Student: Which surface of the target, UPF0111 protein PH0637 from Pyrococcus horikoshii, does this antibody Fv cover?

Target: MIKMQVWKKLFAKSPFKPLIRHAEVVVQTVETLEKALDSWARGDYENMKEYAKKVDDLEDIADKIKSELRDSITSKLLMPVQRTDILEYLHMQDKIADAAEDTAKWLLIKRNLDSIPNDIKDIILKMGKESIKAAKLVYEAIKQLDNVLESGFAEKEIKKEYKIIKQIEEVESKIDGLDSKLMEIVFTSELDWKDGLYILNIARTLSNISDKAKDTAERIRVLMNK

Starting binder: VH: QVQLVQSGAEVKKPGASVKVSCETSGYTFTDYGISWVRQAPGHGLEWMGWISAYNGRTNYAQKLQGRVTMTTDTSTSTAYMELRSLRSDDTAVYYCARTSYYPGDWVRFDYWGQGTLVTVSS VL: DIQMTQSPSSVSASVGDRVTITCRASQGISSYLAWFQHKPGKAPKLLIYKASTLESGVPSRFSGSGSGTDFTLTISSLQPEDFATYYCQQYNTFPYTFGQGTRLEIK

Here is the predicted structure of the unmutated complex.
Amino acid sequence: MIKMQVWKKLFAKSPFKPLIRHAEVVVQTVETLEKALDSWARGDYENMKEYAKKVDDLEDIADKIKSELRDSITSKLLMPVQRTDILEYLHMQDKIADAAEDTAKWLLIKRNLDSIPNDIKDIILKMGKESIKAAKLVYEAIKQLDNVLESGFAEKEIKKEYKIIKQIEEVESKIDGLDSKLMEIVFTSELDWKDGLYILNIARTLSNISDKAKDTAERIRVLMNK
Amino acid sequence: QVQLVQSGAEVKKPGASVKVSCETSGYTFTDYGISWVRQAPGHGLEWMGWISAYNGRTNYAQKLQGRVTMTTDTSTSTAYMELRSLRSDDTAVYYCARTSYYPGDWVRFDYWGQGTLVTVSS
Amino acid sequence: DIQMTQSPSSVSASVGDRVTITCRASQGISSYLAWFQHKPGKAPKLLIYKASTLESGVPSRFSGSGSGTDFTLTISSLQPEDFATYYCQQYNTFPYTFGQGTRLEIK
Repeated sequence: MIKMQVWKKLFAKSPFKPLIRHAEVVVQTVETLEKALDSWARGDYENMKEYAKKVDDLEDIADKIKSELRDSITSKLLMPVQRTDILEYLHMQDKIADAAEDTAKWLLIKRNLDSIPNDIKDIILKMGKESIKAAKLVYEAIKQLDNVLESGFAEKEIKKEYKIIKQIEEVESKIDGLDSKLMEIVFTSELDWKDGLYILNIARTLSNISDKAKDTAERIRVLMNK
Repeated sequence: QVQLVQSGAEVKKPGASVKVSCETSGYTFTDYGISWVRQAPGHGLEWMGWISAYNGRTNYAQKLQGRVTMTTDTSTSTAYMELRSLRSDDTAVYYCARTSYYPGDWVRFDYWGQGTLVTVSS
Repeated sequence: DIQMTQSPSSVSASVGDRVTITCRASQGISSYLAWFQHKPGKAPKLLIYKASTLESGVPSRFSGSGSGTDFTLTISSLQPEDFATYYCQQYNTFPYTFGQGTRLEIK
């Protein structure tokens, strides 16, 4: 409200703008992972490998932005939002990119996917699409937090924020359902155990993307209450 | 107007080879795979194998492993199936069918060639 | 390989009858099952894919159901053009095996 407006004048920028910049790179990372997953599912190892390399490069960029922001936020700054809350948010948001890189690393391990049934590939692709949707919703959520600040915490803007957070939770719940279905197929089919392990680890890294998106959304609630 | 047009009927002797062509049109050839399916007289449909038009990867029915070779020519949008060491029980109508290697609704066998009768007789 | 077993092997029916054909997979294939109609001298025709989705241009009297291992094709009111051999096919795992076929004949 009035305190936040005075804060903006004194510091010349919103404390959330750097978090939005980091989130943009996180979205680019997960969008590139989607291209890797699509190439993987069609058996295009060379394009998948190229996209996996780009995921790694983008994750490195996200990590550098995190380090720069961490260095610019010191314990000596007087802020209307607690420094530790901003850093916890940044930590969780950065973990989204880390999980996307982990997924890309697992995709690289197997060159020929003919032994993987189509129902398993389809579930993995659905989990990937939903995980990427969760990460994009995190980006929308941090942008909406800036609108909440600009409005002086208007009820209308807070309600929009909670709607986005609810959407993230719904996506995470959908991924849990897909993961349970995948687990059942892997353990009740005649799939080779190495292929089963490979698939379950890809699923785990995809679930981590949405888990970290949900954790990041919980940090927005903390930031919004202050 | 997706279309798959196969080469004409062939008569072969036991021990010979046959190569059936499947010329495609009306779609991007490299976006799909081609399956080969045959039907012997009095019998049902038998899946023989699949080839990716994108990268040439193949998967053959175990029964035919070592006797079948599937290839593509992207410059002519044509798939080929060669069956070697022919036996009388290889007498069948041979079909090509478009199949996707992308999971989901695309993996269905939606368009078929007209069929090629191969007769193996002594 | 996944074995696909159709029942019955043949059925005699009259125009207007309701016909049900079953297909069982030897292991789970989720919903990755297709139904084909095959008439002598013609290529097989896709009727149903993903167990229950009607292919474009196929009459609504055809319907499919099932998931996992047990699947059904139903023709609600037979027409003269429906007398043919029907095949199920799994396309979840290589090799993409067919059922042995069900011959639908005029009574």

Tutor: A patch of helices and loops rich in charged side chains. All structures and binding outcomes here are computed predictions, not assay results. Binder residues carry HC or LC for heavy or light chain, numbered sequentially along each; unmarked residues are the target's.

Student: Is binding weaker or stronger with HC Tyr102 to Leu and HC Val107 to Glu?

Tutor: Neither, by prediction, so the starting design remains the current lead. The leucine gives up tyrosine's packing against Arg42, while the glutamate, like valine, only grazes Arg42's fellow surface residue Asn118. HC Trp106 gains contact with Ala41, perhaps compensating.

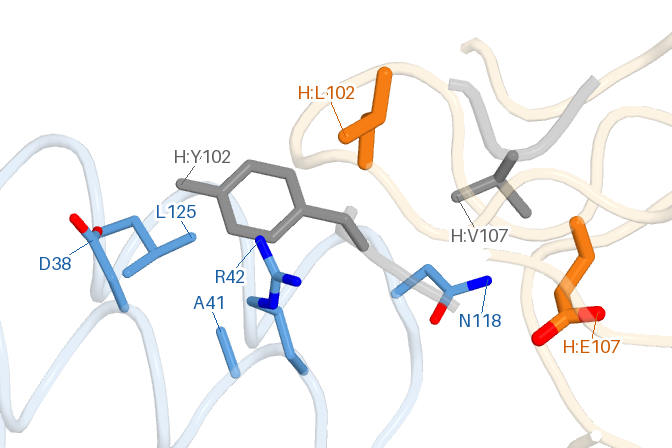
HC Tyr102 to Leu and HC Val107 to Glu with Arg42 and Asn118, showing old side chains gray, new ones orange and target residues blue. Only one of the repeated predictions is pictured each time, with dashes for its possible hydrogen bonds; the discussion ignores those that don't recur across predictions.

Student: Do HC Tyr54 to Trp and LC Phe94 to Tyr make a tighter or looser binder?

Tutor: Neither; predicted affinity matches the current lead, which stays. Tryptophan still rests against Asp44 but loses tyrosine's hydrogen bonds to Asp44 and Asn47. Either ring at LC 94 lies against Asp114.

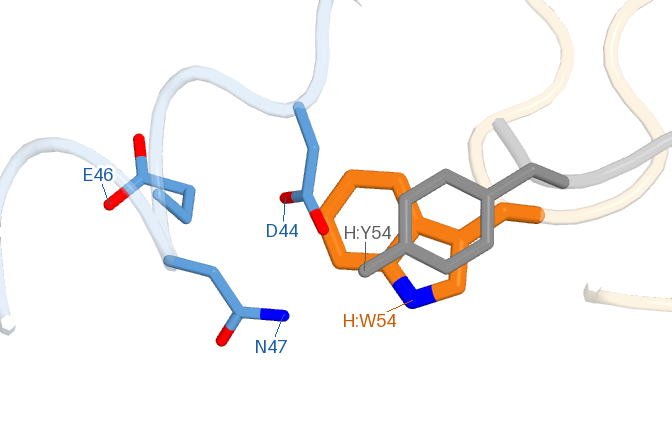
HC Tyr54 to Trp, with Asp44 and Asn47.

Student: True or false: HC Tyr102 to Leu with HC Pro103 to Phe leaves binding about equal?

Tutor: True in the model, so neither is kept. Leucine only brushes Arg42. Phenylalanine retains proline's contact with Leu125 and trades Lys121 and Asp122 for Ala41, apparently an even exchange overall.

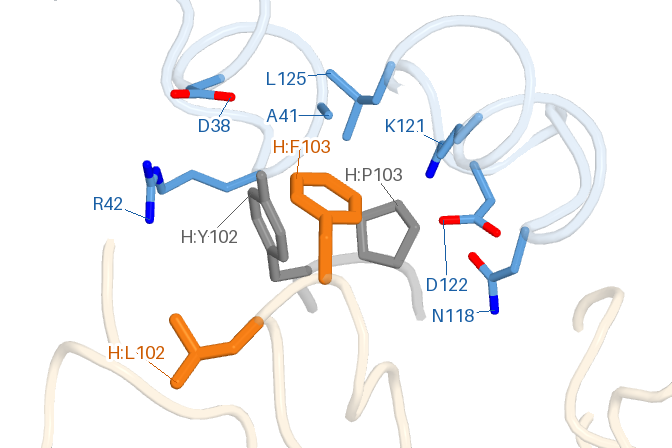
HC Tyr102 to Leu and HC Pro103 to Phe, with Ala41, Arg42 and Leu125.

Student: With LC Thr93 to Trp and LC Phe94 to Tyr, is the complex more or less stable?

Tutor: More stable, by prediction, and this becomes the current lead. Threonine hardly reaches Pro117, whereas tryptophan's broad ring spans Pro117, Ser189 and Leu191, plausibly burying nonpolar loop surface. LC Tyr94 stays against Asp114, which gains a hydrogen bond from HC Asn59. Tryptophan looks the likelier contributor, though this step doesn't isolate it.

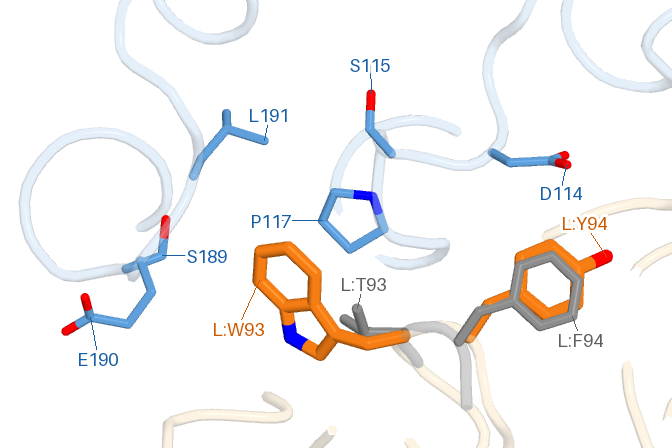
LC Thr93 to Trp and LC Phe94 to Tyr, with Asp114, Pro117, Ser189 and Leu191.

Student: Is binding increased, decreased or unchanged by HC Tyr102 to Glu, LC Trp93 to Thr and LC Tyr94 to Phe?

Tutor: Predicted binding is slightly decreased, so the current lead stands. Glutamate forms a salt bridge with Arg42, replacing tyrosine's packing on Arg42 and Leu125 and its hydrogen bond to Asp38. The LC reversions shed packing on the target's loops, which may outweigh that charge pairing.

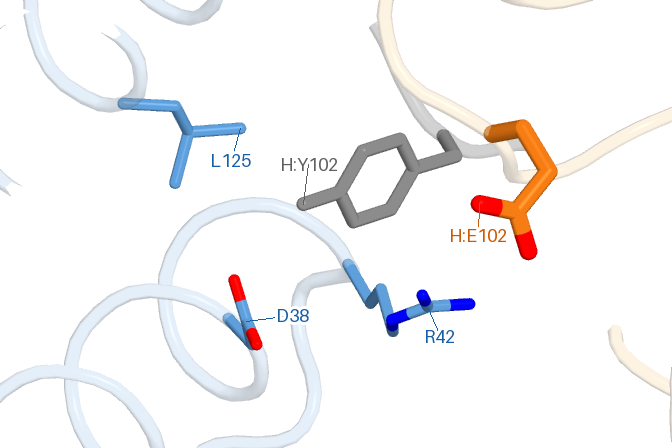
HC Tyr102 to Glu, with Asp38, Arg42 and Leu125.

Student: Is binding preserved, improved or reduced after HC Asp105 to Ile, LC Trp93 to Glu and LC Tyr96 to Asn?

Tutor: Greatly reduced in the prediction, and none is kept. The binder cannot be placed reliably, so its new contacts are unknown. Losing tryptophan's packing and tyrosine's hydrogen bond to Asn118 could outweigh any relief of repulsion between HC Asp105 and Asp122, but no single substitution can be blamed.

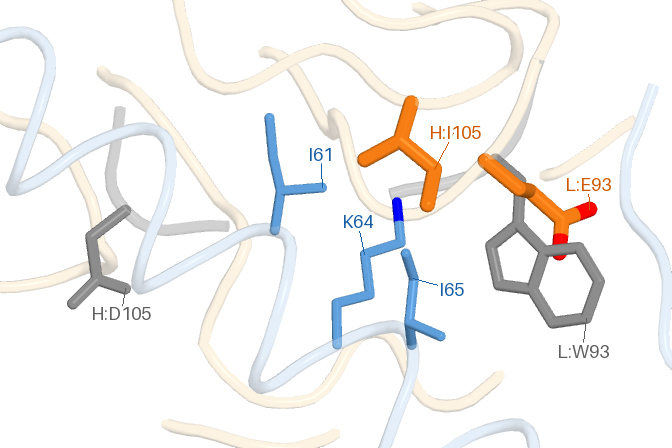
LC Trp93 to Glu and HC Asp105 to Ile, with Ile61, Lys64 and Ile65, the old binder overlaid on the new pose.

Student: Weaker or stronger: HC Tyr54 to His, HC Tyr102 to Asn and HC Val107 to Tyr?

Tutor: Neither, as modelled, so the current lead holds. Histidine keeps a hydrogen bond to Asp44 but not Asn47, asparagine hydrogen-bonds to Arg42 instead of Asp38, and the larger tyrosine reaches Asn118. HC Arg57 loses its salt bridge to Asp114, so gains and losses may cancel.

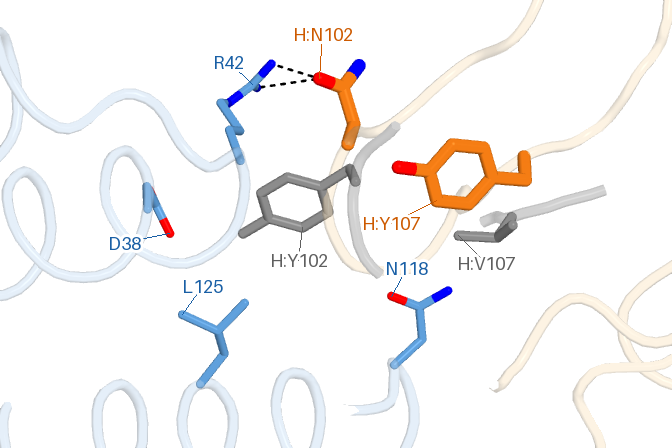
HC Tyr102 to Asn and HC Val107 to Tyr, with Asp38, Arg42 and Asn118.

Student: Tighter or looser with HC Tyr102 to Leu and LC Gly28 to Ser?

Tutor: Neither; expected affinity matches the current lead, which stays. Leucine loses Asp38 and Leu125 and merely skims Arg42, while serine finds no lasting partner. HC Pro103 and HC Trp106 pick up packing that may make up the difference.

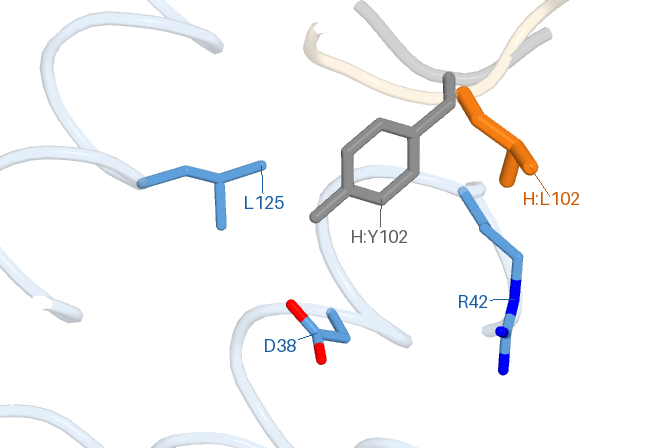
HC Tyr102 to Leu, with Asp38, Arg42 and Leu125.

Student: True or false: a variant with HC Tyr102 to Leu, LC Gly28 to Ser and LC Ser31 to Asp binds about as well as the current lead?

Tutor: False; it is predicted to bind slightly better, and all three carry forward. Only LC Asp31 distinguishes this from the previous step, yet neither serine nor aspartate there steadily touches the target. HC Trp106 gains a hydrogen bond to Asp122, so the effect may be indirect.

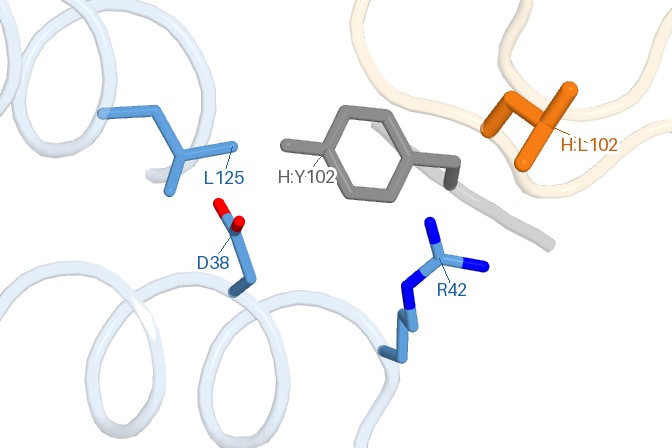
HC Tyr102 to Leu, shown with Asp38, Arg42 and Leu125.

Student: Would HC Leu102 to Lys and LC Ser28 to Arg make the complex more or less stable?

Tutor: Slightly more stable, as computed, giving a new current lead. Lysine loses leucine's faint contact with Arg42, which HC Pro103 now lies against, and arginine just reaches Thr188. Added positive charge might suit the site's many acidic residues, but the contacts explain little.

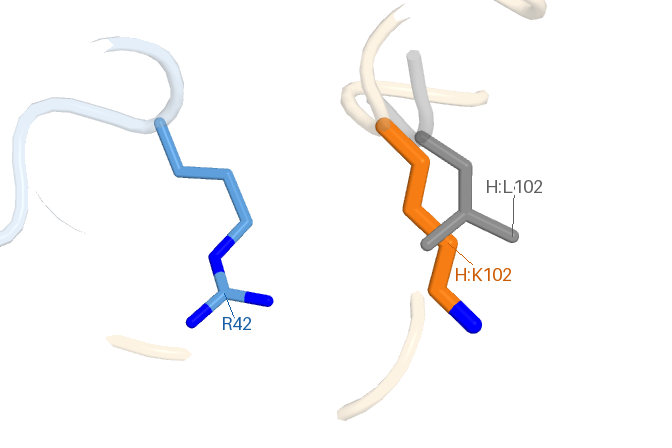
HC Leu102 to Lys, with Arg42.

Student: How would you classify binding after HC Lys102 to Leu, LC Gln27 to Lys and LC Trp93 to Tyr?

Tutor: Slightly decreased, by prediction, so none is adopted. Leucine packs against Arg42, but LC Lys27 loses most of glutamine's contact with Glu190 despite their opposite charges. The smaller tyrosine covers Pro117 without reaching Ser189 or Leu191. Any of the three could contribute.

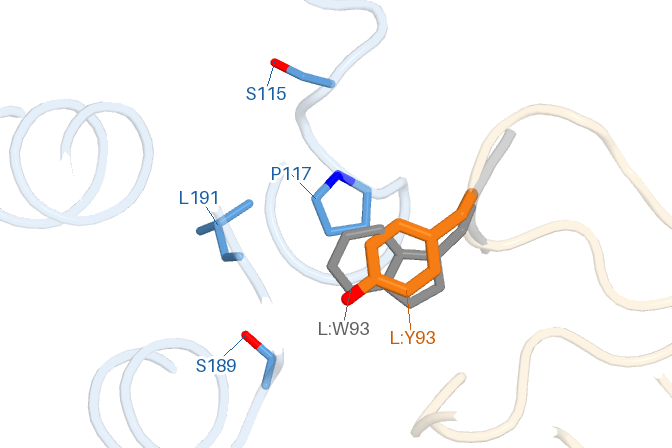
LC Trp93 to Tyr, with Pro117, Ser189 and Leu191.

Student: Do HC Gly56 to Lys and LC Trp93 to Tyr preserve, improve or reduce binding?

Tutor: They preserve predicted binding, and the current lead stays. Lysine, like glycine, makes no steady contact, and tyrosine again holds only Pro117. A ring on Pro117 may therefore suffice, unless the lysine masks a small loss.

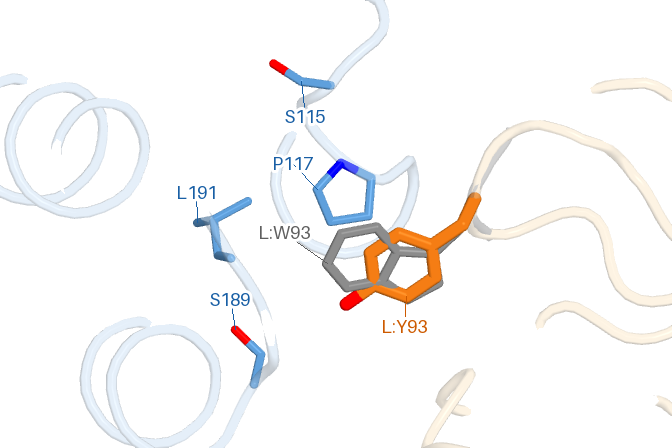
LC Trp93 to Tyr, shown with Ser115, Pro117, Ser189 and Leu191.

Student: Weaker or stronger with HC Lys102 to Leu, HC Arg108 to Pro and LC Trp93 to Tyr?

Tutor: Slightly weaker in the model, so these are dropped. Leucine grazes Arg42, and tyrosine forfeits Ser189 and Leu191. Neither residue at HC 108 engages the target, but proline may reshape the loop, since HC Trp106 loses Ala41 and Lys121. Both weaker LC Tyr93 variants also lack HC Lys102, leaving the cause open.

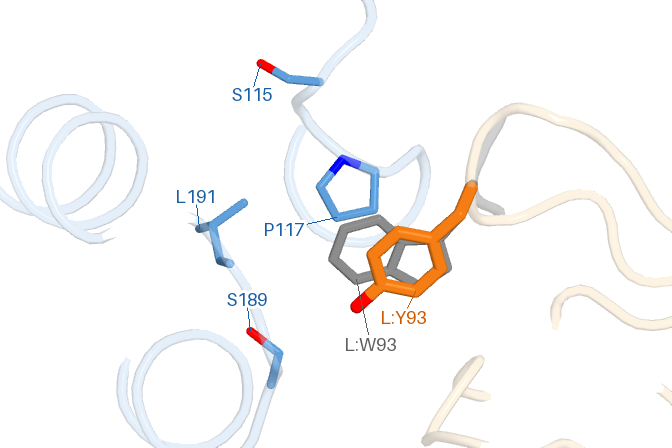
LC Trp93 to Tyr, alongside Pro117, Ser189 and Leu191.

Student: Is the HC Gly104 to Asn variant tighter or looser?

Tutor: Neither; computed affinity is about the same, and glycine stays. The hydrogen bond to Asp122 persists, presumably because it uses the binder's backbone, which both residues supply.

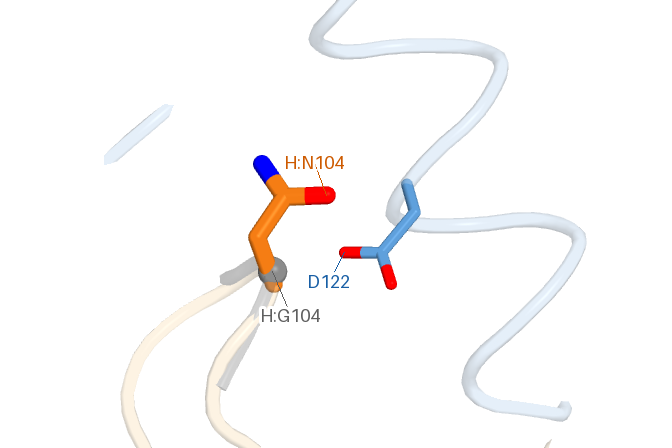
HC Gly104 to Asn, with Asp122.

Student: Which design is best overall?

Tutor: The one carrying HC Tyr102 to Lys, LC Gly28 to Arg, LC Ser31 to Asp, LC Thr93 to Trp and LC Phe94 to Tyr. It is predicted to bind far better than the start, with a confidently modelled interface.

Final binder: VH: QVQLVQSGAEVKKPGASVKVSCETSGYTFTDYGISWVRQAPGHGLEWMGWISAYNGRTNYAQKLQGRVTMTTDTSTSTAYMELRSLRSDDTAVYYCARTSYKPGDWVRFDYWGQGTLVTVSS VL: DIQMTQSPSSVSASVGDRVTITCRASQRISDYLAWFQHKPGKAPKLLIYKASTLESGVPSRFSGSGSGTDFTLTISSLQPEDFATYYCQQYNWYPYTFGQGTRLEIK

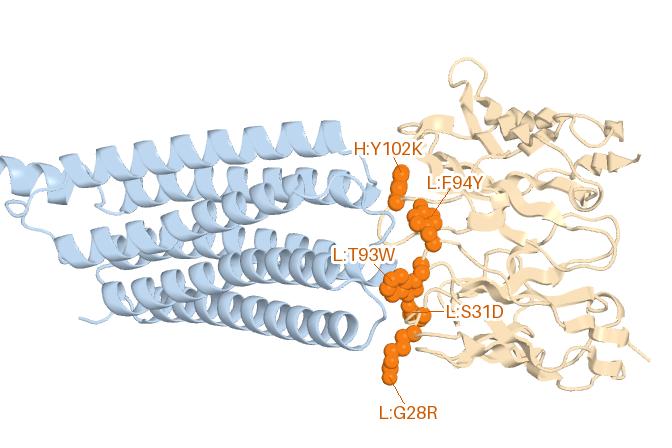
The final complex, with the target pale blue, the binder pale orange and side chains that differ from the start as orange spheres.

Student: What does this target want from a binder?

Tutor: The predictions favor a large aromatic at LC 93 over Pro117, with tryptophan also reaching Ser189 and Leu191, and another ring at LC 94 against Asp114. They retain hydrogen bonds to Asn118, Asp119 and Asp122 from LC Ser30, LC Tyr32, LC Asn92, LC Tyr96 and HC Trp106. HC Tyr54 and HC Pro103 supply packing around Arg42.

HC 102 tolerates varied side chains, and charged residues at the rim accompany small predicted gains. The combination to avoid is glutamate at LC 93, asparagine at LC 96 and isoleucine at HC 105.